# Building a Binder Against a C39 Family Peptidase from Microcoleus

Target, a C39 family peptidase from an unclassified Microcoleus: MKNFVKLDVPYLSQLDNKRNPTGSCNVTSVAMCLLWGGVTPHQQGIQLEDELYGYMEKRRLDRHSPQDLATLVRDYGLNDNYTATATIDAVKAHLSEGNPCITHGYFTEFGHIIVLTGYDEKGFLVHDPYGEWFPGGYRTDLSGEYLHYSYDLIERTCIPDGLFWVHFISK

Starting binder, a 65-residue minibinder: MLTKEEKKLRKRIIRLFREESIKNEKNLLSGYDEEEFDRKFLKVLKKGNLTDEEIVEEIKKLFIR

Modelled complex:
């Protein structure tokens, strides 16, 4: 397994979204993976994540359901293999093959969704659509692009109950 | 702004949502902001005389799929 992986995934902030900028981490994280996969918006002049928000509403898909997010990914032409029982090693293997992941974590009290874009010896490289997380809370004025979240942080926030909810994204 | 008692209840309600989320392998609160949740929480509390579990079910009815 490689010691270092950094995938070329476009970064999107949820905070400039027209649709639900404080609650759209789900579609924003999917949008980053779709852009990585070469997907462009079907609608002109609209950010992809705002298009995805509207698409899910029209299809009555639930942004809070990982199964419905996987349906969104597939509807836009990529593969999504979602599981609630992922492992850190399985994520690292997928990343080392050149493919991003999406995961859930209690970086906020209600739960938050981020993109896993790589790793090194000490943690994952992530795209966090909400900004940069600190123990005292988020700095939403800081970029969420290629942040380093330690394996210990990921274990505490994403696997606090023994379940690791991961979308394994591929072309 | 929530009262002290409403904050205590809110904490219990969020814990019940997390427990149900684990059972269903679906985070029922993921992607909602605190302001949106608190508005729905306070709206449900106006009904009065609900158990913690009933509050969870009433809040779920206010979520848009």

## The site and the starting contacts

The structures here, and every gain or loss in binding, are a computational model's predictions; none was observed in an experiment.

The target site mixes greasy and charged surface. F110 lies in a loop beside E109, with Y106 close by in sequence. H104 and W165 sit in strands, P66 and Q67 in a helix, and D62, H64 and S65 in or near the loop before it. D161 adds another negative charge.

The binder meets this surface with helix 1, the loop after it, and the start of helix 2. On helix 1, R10 formed a salt bridge with E109, I14 packed against E109 and F110, R18 against Y106, and I22 against D161. In the loop, K26 paired with D62, while N27 hydrogen-bonded to H104 and packed against H104 and W165. L29 and, from helix 2, E34 and F37 packed against F110.

Each mutant below was built on the current lead, which at first was the starting binder.

## Helix 1 and the loop that follows

The first mutant combined the changes R18E, K26V and E36R. Its predicted binding was much weaker, so the starting binder stayed the current lead. R18 had packed against the target's Y106 and K26 had paired with D62; E36 had no steady contact. The model found no reliable arrangement for the mutant. A likely factor is the loss of positive charge at 18 and 26, near a target surface that carries acidic residues.

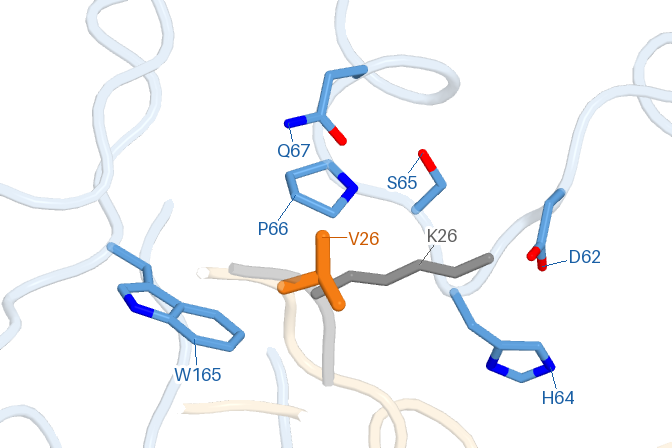
K26V, with the mutant laid onto the earlier pose: old side chain gray, new one orange, and target residues, including D62, H64 and S65, blue. Here and below, any dashes link polar atoms that lie close in one sampled model; some don't hold up in repeat predictions, and the text doesn't count them.

The next mutant carried N27F, Y32F and D33S, all in the loop. It outperformed the starting binder in silico and became the current lead, with all three changes carried forward. F27 gave up N27's side-chain hydrogen bonds but packed against P66, H104 and W165. F32 moved from H64 to F110, and S33 made only slight contact with F110 where D33 had hydrogen-bonded to T22. The extra aromatic surface probably suits this greasy patch, though the three changes cannot be separated.

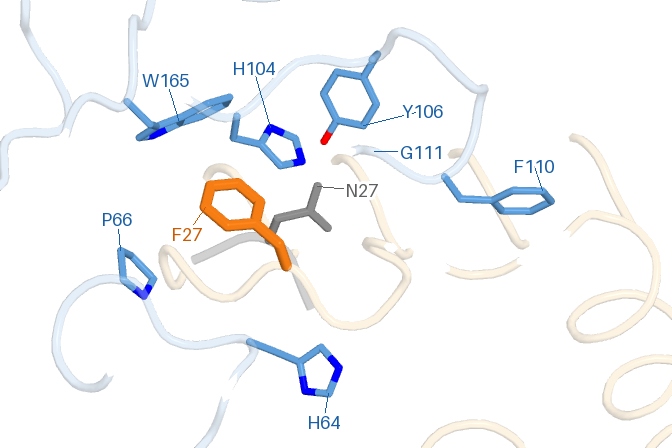
N27F near the target's P66, H104, F110 and W165.

I22R and F32Y came next, the second restoring the starting residue at 32. Predicted affinity decreased sharply, and the current lead was kept. On paper R22 gained contacts: a salt bridge with D161, a hydrogen bond to the backbone of L163, and packing against Y106 and W165. Y32 returned to H64 and left F110. The contacts at 22 do not explain so large a loss.

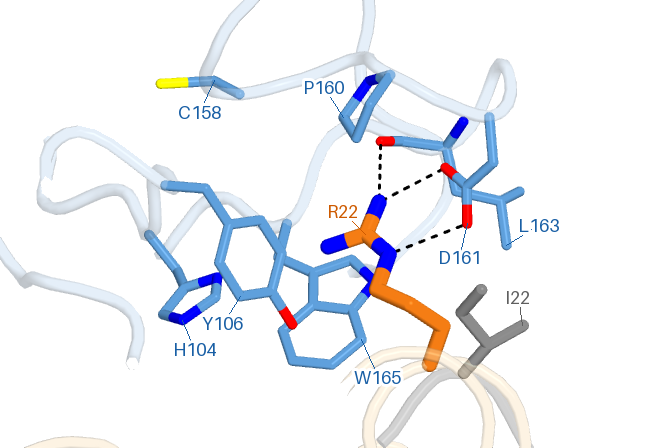
I22R near the target's Y106, D161, L163 and W165.

## Position 22 and its partners

Another mutant joined I22L to E34P and F37L in helix 2. Predicted binding was much weaker, and the lead did not change. I22 had packed against D161 and W165, and F37 against F110, while E34 sat close to the like-charged E109. No dependable pose emerged for the mutant. Proline tends to disrupt helices, so E34P may have contributed, but the trial does not isolate it.

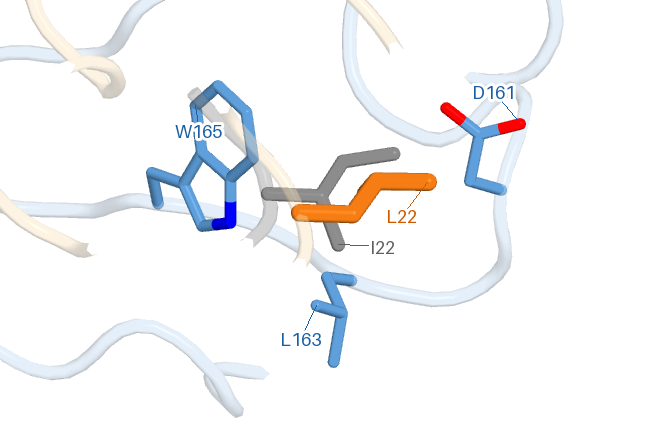
I22L near the target's D161, L163 and W165.

I22E, E25D and K26I were then tried together. The mutant underperformed the current lead in silico, which therefore stood. E22 still packed against W165 but placed a negative charge near D161. D25 kept E25's hydrogen bond to Q67 and added contacts with Y82, whereas I26 lost the salt bridge with D62 and packed only against S65. Unfavorable charge at 22 and lost pairing at 26 plausibly outweighed the gain at 25.

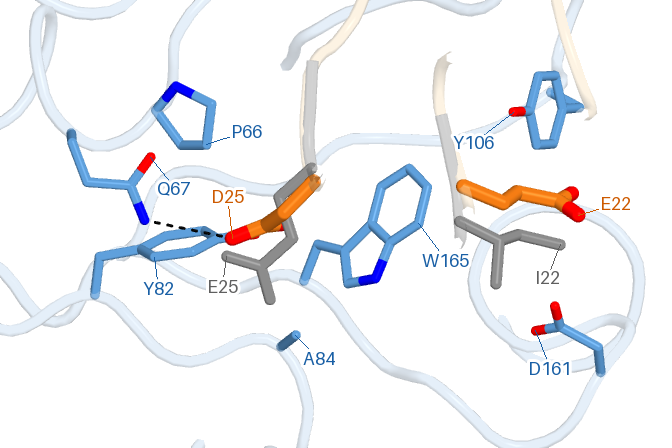
E25D and I22E near the target's Q67, Y82, D161 and W165.

I14S, I22V and L29R formed the next mutant. Its predicted affinity fell far below that of the current lead, which was retained. I14 had packed against E109 and F110, I22 against D161 and W165, and L29 against F110. The mutant gave no trustworthy pose, so its new contacts cannot be read. All three changes trimmed or replaced greasy side chains, which probably weakened the packing.

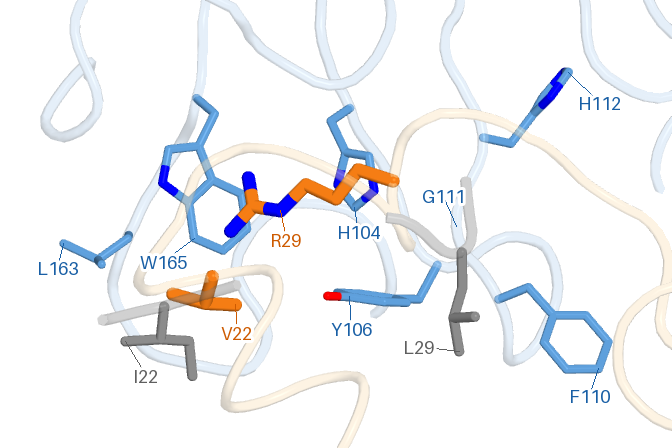
L29R and I22V, with the mutant laid onto the earlier pose, near the target's Y106, F110, L163 and W165.

## The loop from 25 to 33

L28A, L29I and E34L were combined next. Predicted binding was much weaker, leaving the lead as it was. The binder shifted on the target. A28 packed against W165, I29 left F110 for H64, and L34 packed against F110 in place of E34's uneasy closeness to E109. Elsewhere, R10 lost its salt bridge with E109 and E25 its hydrogen bond to Q67. The new greasy contacts may not have repaid those polar losses.

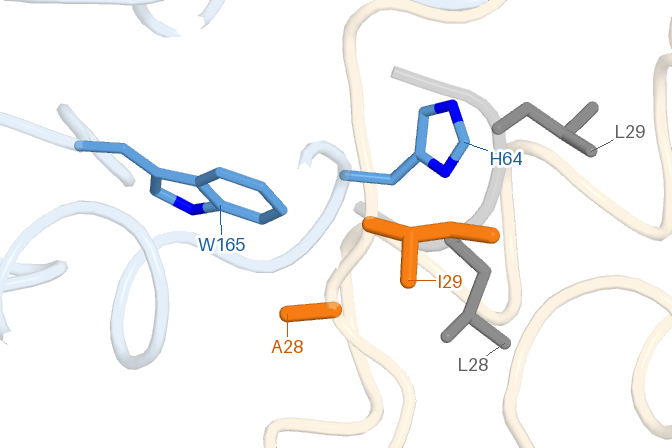
L28A and L29I, with the old binder laid onto the new pose, near the target's H64 and W165.

The following mutant paired R15H, on helix 1, with E25R, in the loop. It was predicted to bind less well than the current lead, which was kept. Position 15 had no steady target contact before or after. R25 brushed P66, Q67, A84 and W165 but lost E25's hydrogen bond to Q67, while I22 lost W165 and K26 lost H64. The weaker contacts around position 25 are a plausible cause.

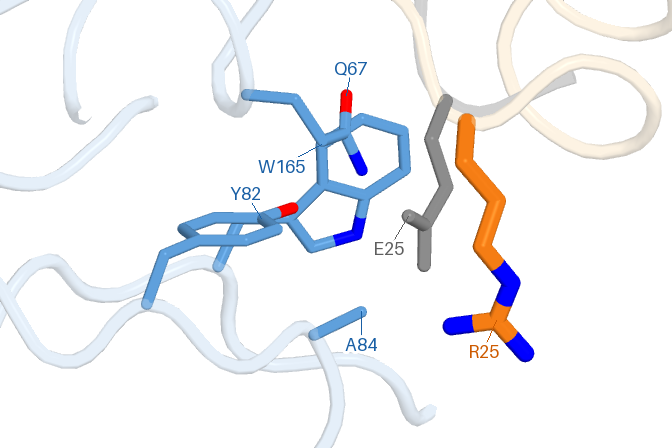
E25R near the target's Q67, Y82, A84 and W165.

K26Y and S33D were tried as a pair. Predicted affinity dropped sharply, and the current lead remained. Y26 hydrogen-bonded to D62 and packed against D62, H64 and S65, but it could not replace lysine's salt bridge. D33 packed against T22, F32 moved from F110 to H64, and E25 lost Q67. Losing the positive charge beside D62 probably hurt.

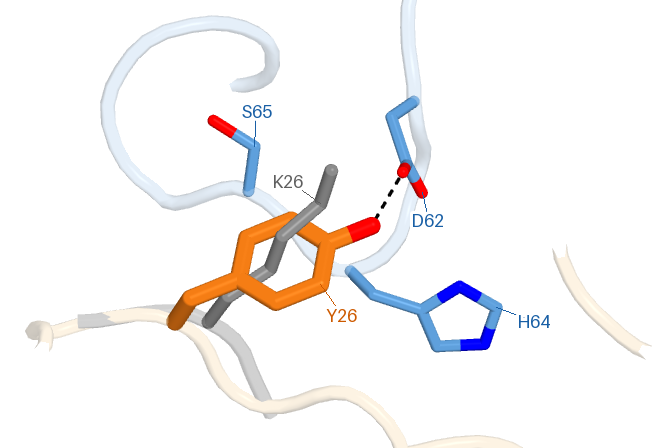
K26Y near the target's D62, H64 and S65.

## The charged face of helix 1

R10K and R15E, both on helix 1, made up the next mutant. Its predicted binding was weaker, and the lead was unchanged. K10 kept the positive charge but lost the salt bridge with E109. Position 15 again touched nothing steadily, although E36 gained a hydrogen bond to T22. The missing pairing with E109 is the likeliest contact-based reason.

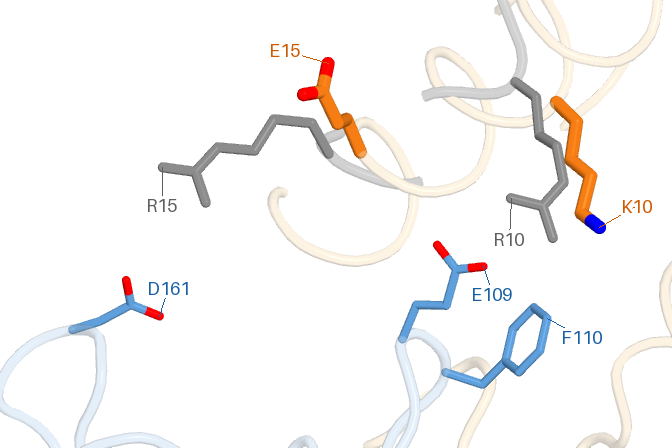
R10K and R15E near the target's E109, F110 and D161.

R18L was then joined to E34P and F37L. This mutant underperformed badly in silico, so the lead carried on. In the lead, R18 packed against Y106 and formed a salt bridge with D161, a pairing that leucine cannot make. No clear pose was found, and the helix 2 changes may share the blame.

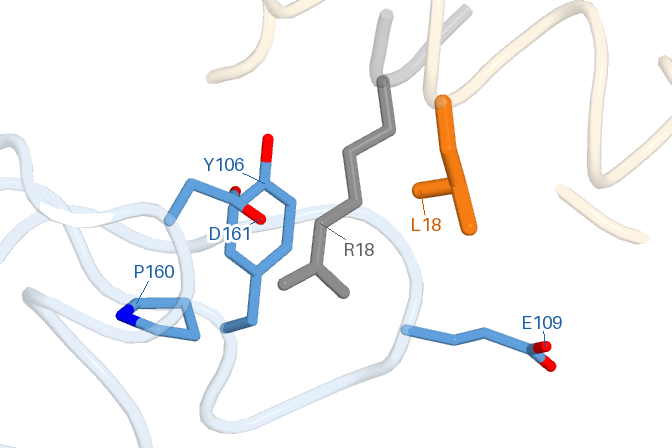
R18L, with the mutant laid onto the earlier pose, near the target's Y106, E109 and D161.

## The turn around G31

L28V, L29M and G31P changed three loop positions at once. Predicted binding was weaker, and the current lead held its place. The pose moved: V28 packed against F110, M29 against C25 and H112, and P31 against T22 and Y130. G31's backbone pairing with G111 gave way to a backbone hydrogen bond to Y130, and S30 lost its backbone link to F110. Proline's restricted backbone may have forced some of this rearrangement.

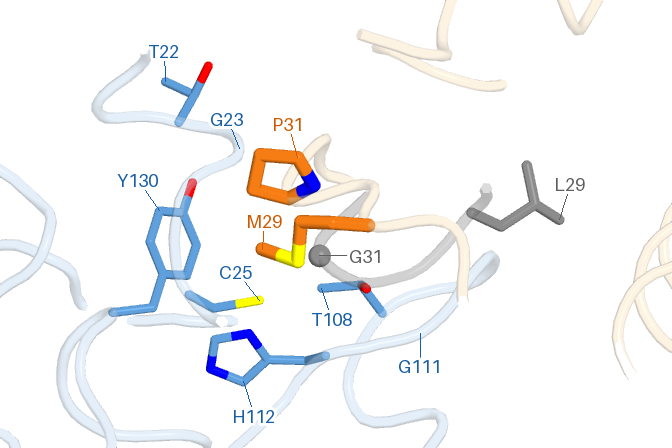
L29M and G31P, with the old binder laid onto the new pose, near the target's T22, C25, H112 and Y130.

L28S and G31T followed. The mutant was predicted to bind much more weakly, and the lead was not replaced. L28 had only grazed H64, while G31 had paired with the backbone of G111. The model gave no convincing pose. Threonine is bulkier than glycine and may fit this tight contact poorly, though L28S was present too.

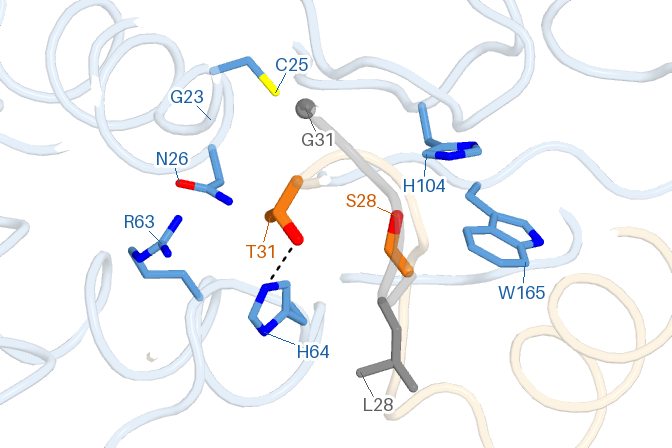
G31T and L28S near the target's C25, N26, H64 and H104.

## Helix 1 and the far helix

I14L and E25Q were combined in the next mutant. Predicted affinity decreased, and the lead stayed in place. L14 packed against E109 and F110 just as I14 had, and Q25 kept the hydrogen bond to Q67 while adding W165. The changes nearby were less kind: R10 lost its salt bridge with E109, I22 lost W165, and F32 lost F110. Those indirect losses probably matter more than the altered residues' own contacts.

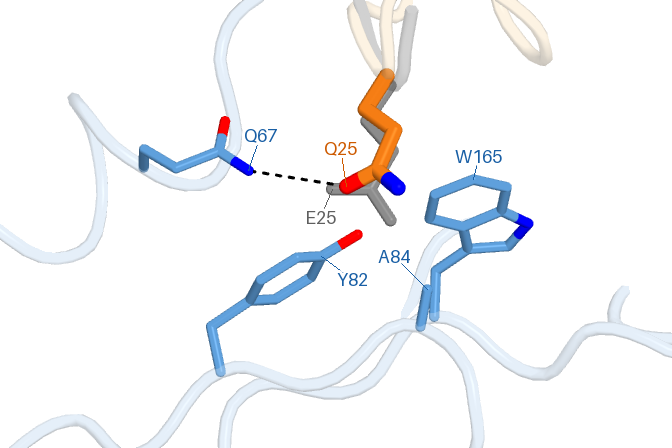
E25Q near the target's Q67, Y82, A84 and W165.

F17Y, on helix 1, and F63Y, on helix 3, each added a hydroxyl group to an aromatic ring. Predicted binding was much stronger, and the mutant became the current lead, carrying both changes forward. Y17 made no steady target contact, and Y63 only grazed D62, H64 and S65. The pose shifted, bringing L28 against P66 and H104 and R10 against F110, while K26 lost its salt bridge with D62. The better seating of L28 may help, but the contacts do not fully explain so large a gain.

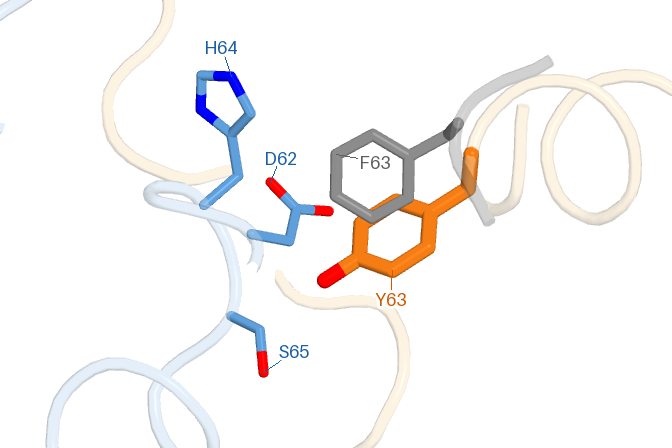
F63Y, with the old binder laid onto the new pose, near the target's D62, H64 and S65.

## The greasy loop and helix 2

L28S and F37L were tested on this new lead. Predicted affinity fell sharply, and the lead was kept. L28 had packed against P66, H104 and W165; S28 retained only a backbone hydrogen bond to H64. L37 still packed against F110, as F37 had. Loss of greasy contact at 28 is the more visible cause, although the pose also shifted.

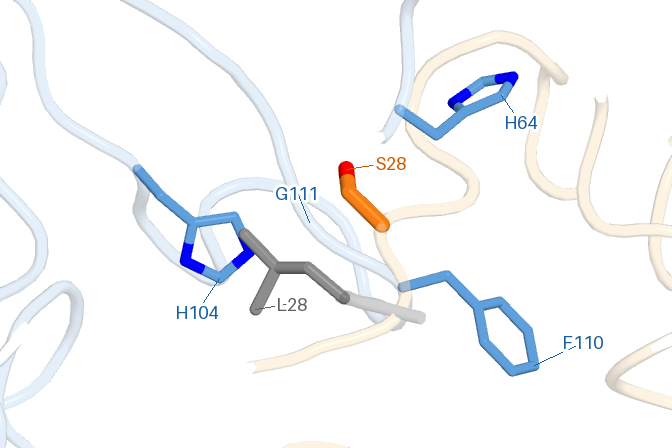
L28S, with the old binder laid onto the new pose, near the target's H64, H104, F110 and G111.

I22M, L28N and F32L formed another mutant. It was predicted to bind far more weakly than the lead, which remained. I22 had packed against D161, L28 against P66, H104 and W165, and F32 against H64. No reliable pose appeared. Polar asparagine is a poor match for the greasy surroundings of L28, which may have contributed.

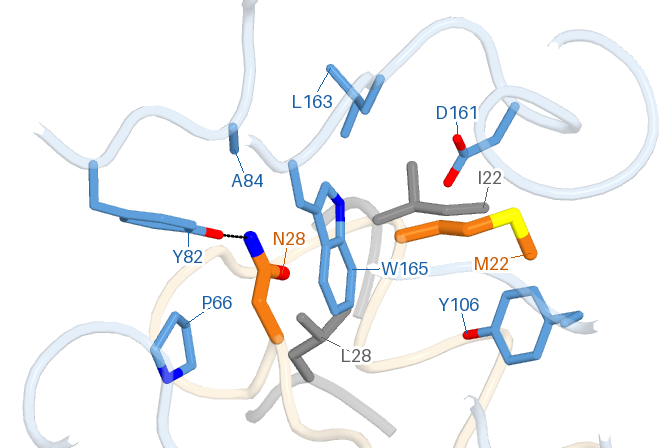
L28N and I22M near the target's P66, Y106, D161 and W165.

R10Q, I14L and F32A were the last changes tried. Predicted binding was much weaker, and the lead was retained. Q10 lost contact with F110, and A32 gave up H64 for slight contact with T22 and F110. L14 preserved I14's contacts with E109 and F110. The pose shifted, costing L28 its contact with P66 and L29 its contacts with H104 and Y106. Shrinking the aromatic ring at 32 probably removed useful packing.

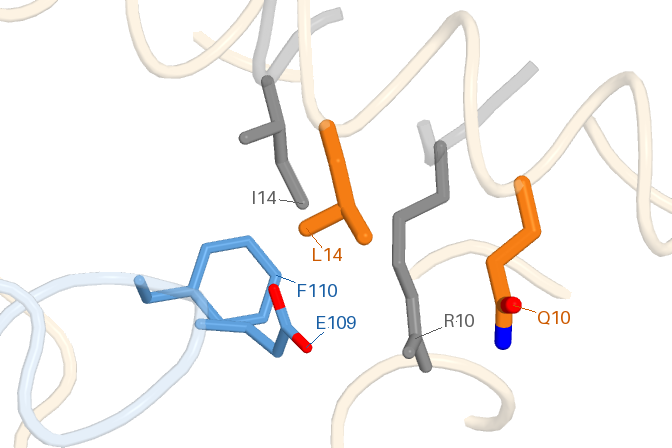
I14L and R10Q near the target's E109 and F110.

## What this target wants from a binder

The best design overall was the mutant carrying N27F, Y32F, D33S, F17Y and F63Y, with predicted binding much stronger than the starting binder's.

Final binder: MLTKEEKKLRKRIIRLYREESIKNEKFLLSGFSEEEFDRKFLKVLKKGNLTDEEIVEEIKKLYIR

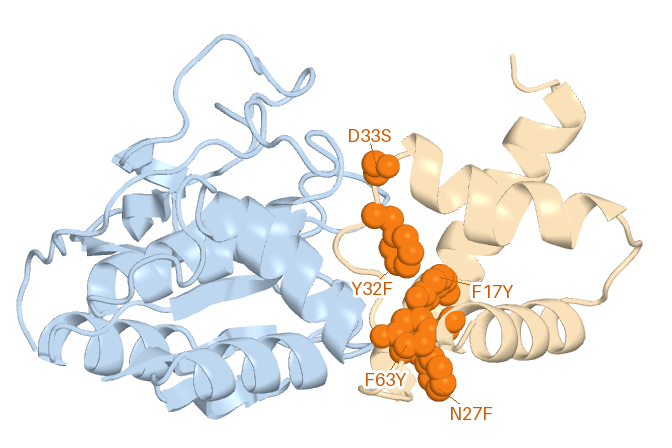
The whole final complex, with the target pale blue, the binder pale orange, and the side chains that differ from the start shown as orange spheres.

No mutant changed one position alone, so these lessons describe what the predictions favor, not proven single-residue effects.

The predictions favor a greasy core around F110, H104, P66 and W165. I14, L29 and F37 pack against F110, and L28 covers the other three in the final pose. Serine or asparagine at 28 appeared only in much weaker mutants. Isoleucine at 14 and 22 was never bettered, even by similar greasy residues. Phenylalanine at 32 came with a gain, while tyrosine, leucine and alanine there accompanied large losses. F27 also arrived with a gain, but it has no steady contact in the final pose, so its role is uncertain.

Positive charge is favored at 18, where arginine meets Y106 and D161. Arginine is also favored at 10, though its partner moved from E109 to F110. Lysine at 26 outlasted valine, isoleucine and tyrosine, yet its salt bridge was absent from the best design, so that pairing does not seem essential.

G31 is best left as glycine, whose backbone meets F110 and G111. The predictions also advise against negative charge at 18 or 22, and against proline at 34, though that was tested only alongside F37L. Finally, F17Y and F63Y show that changes with little direct target contact can accompany a large predicted gain, so residues away from the main contacts deserve attention too.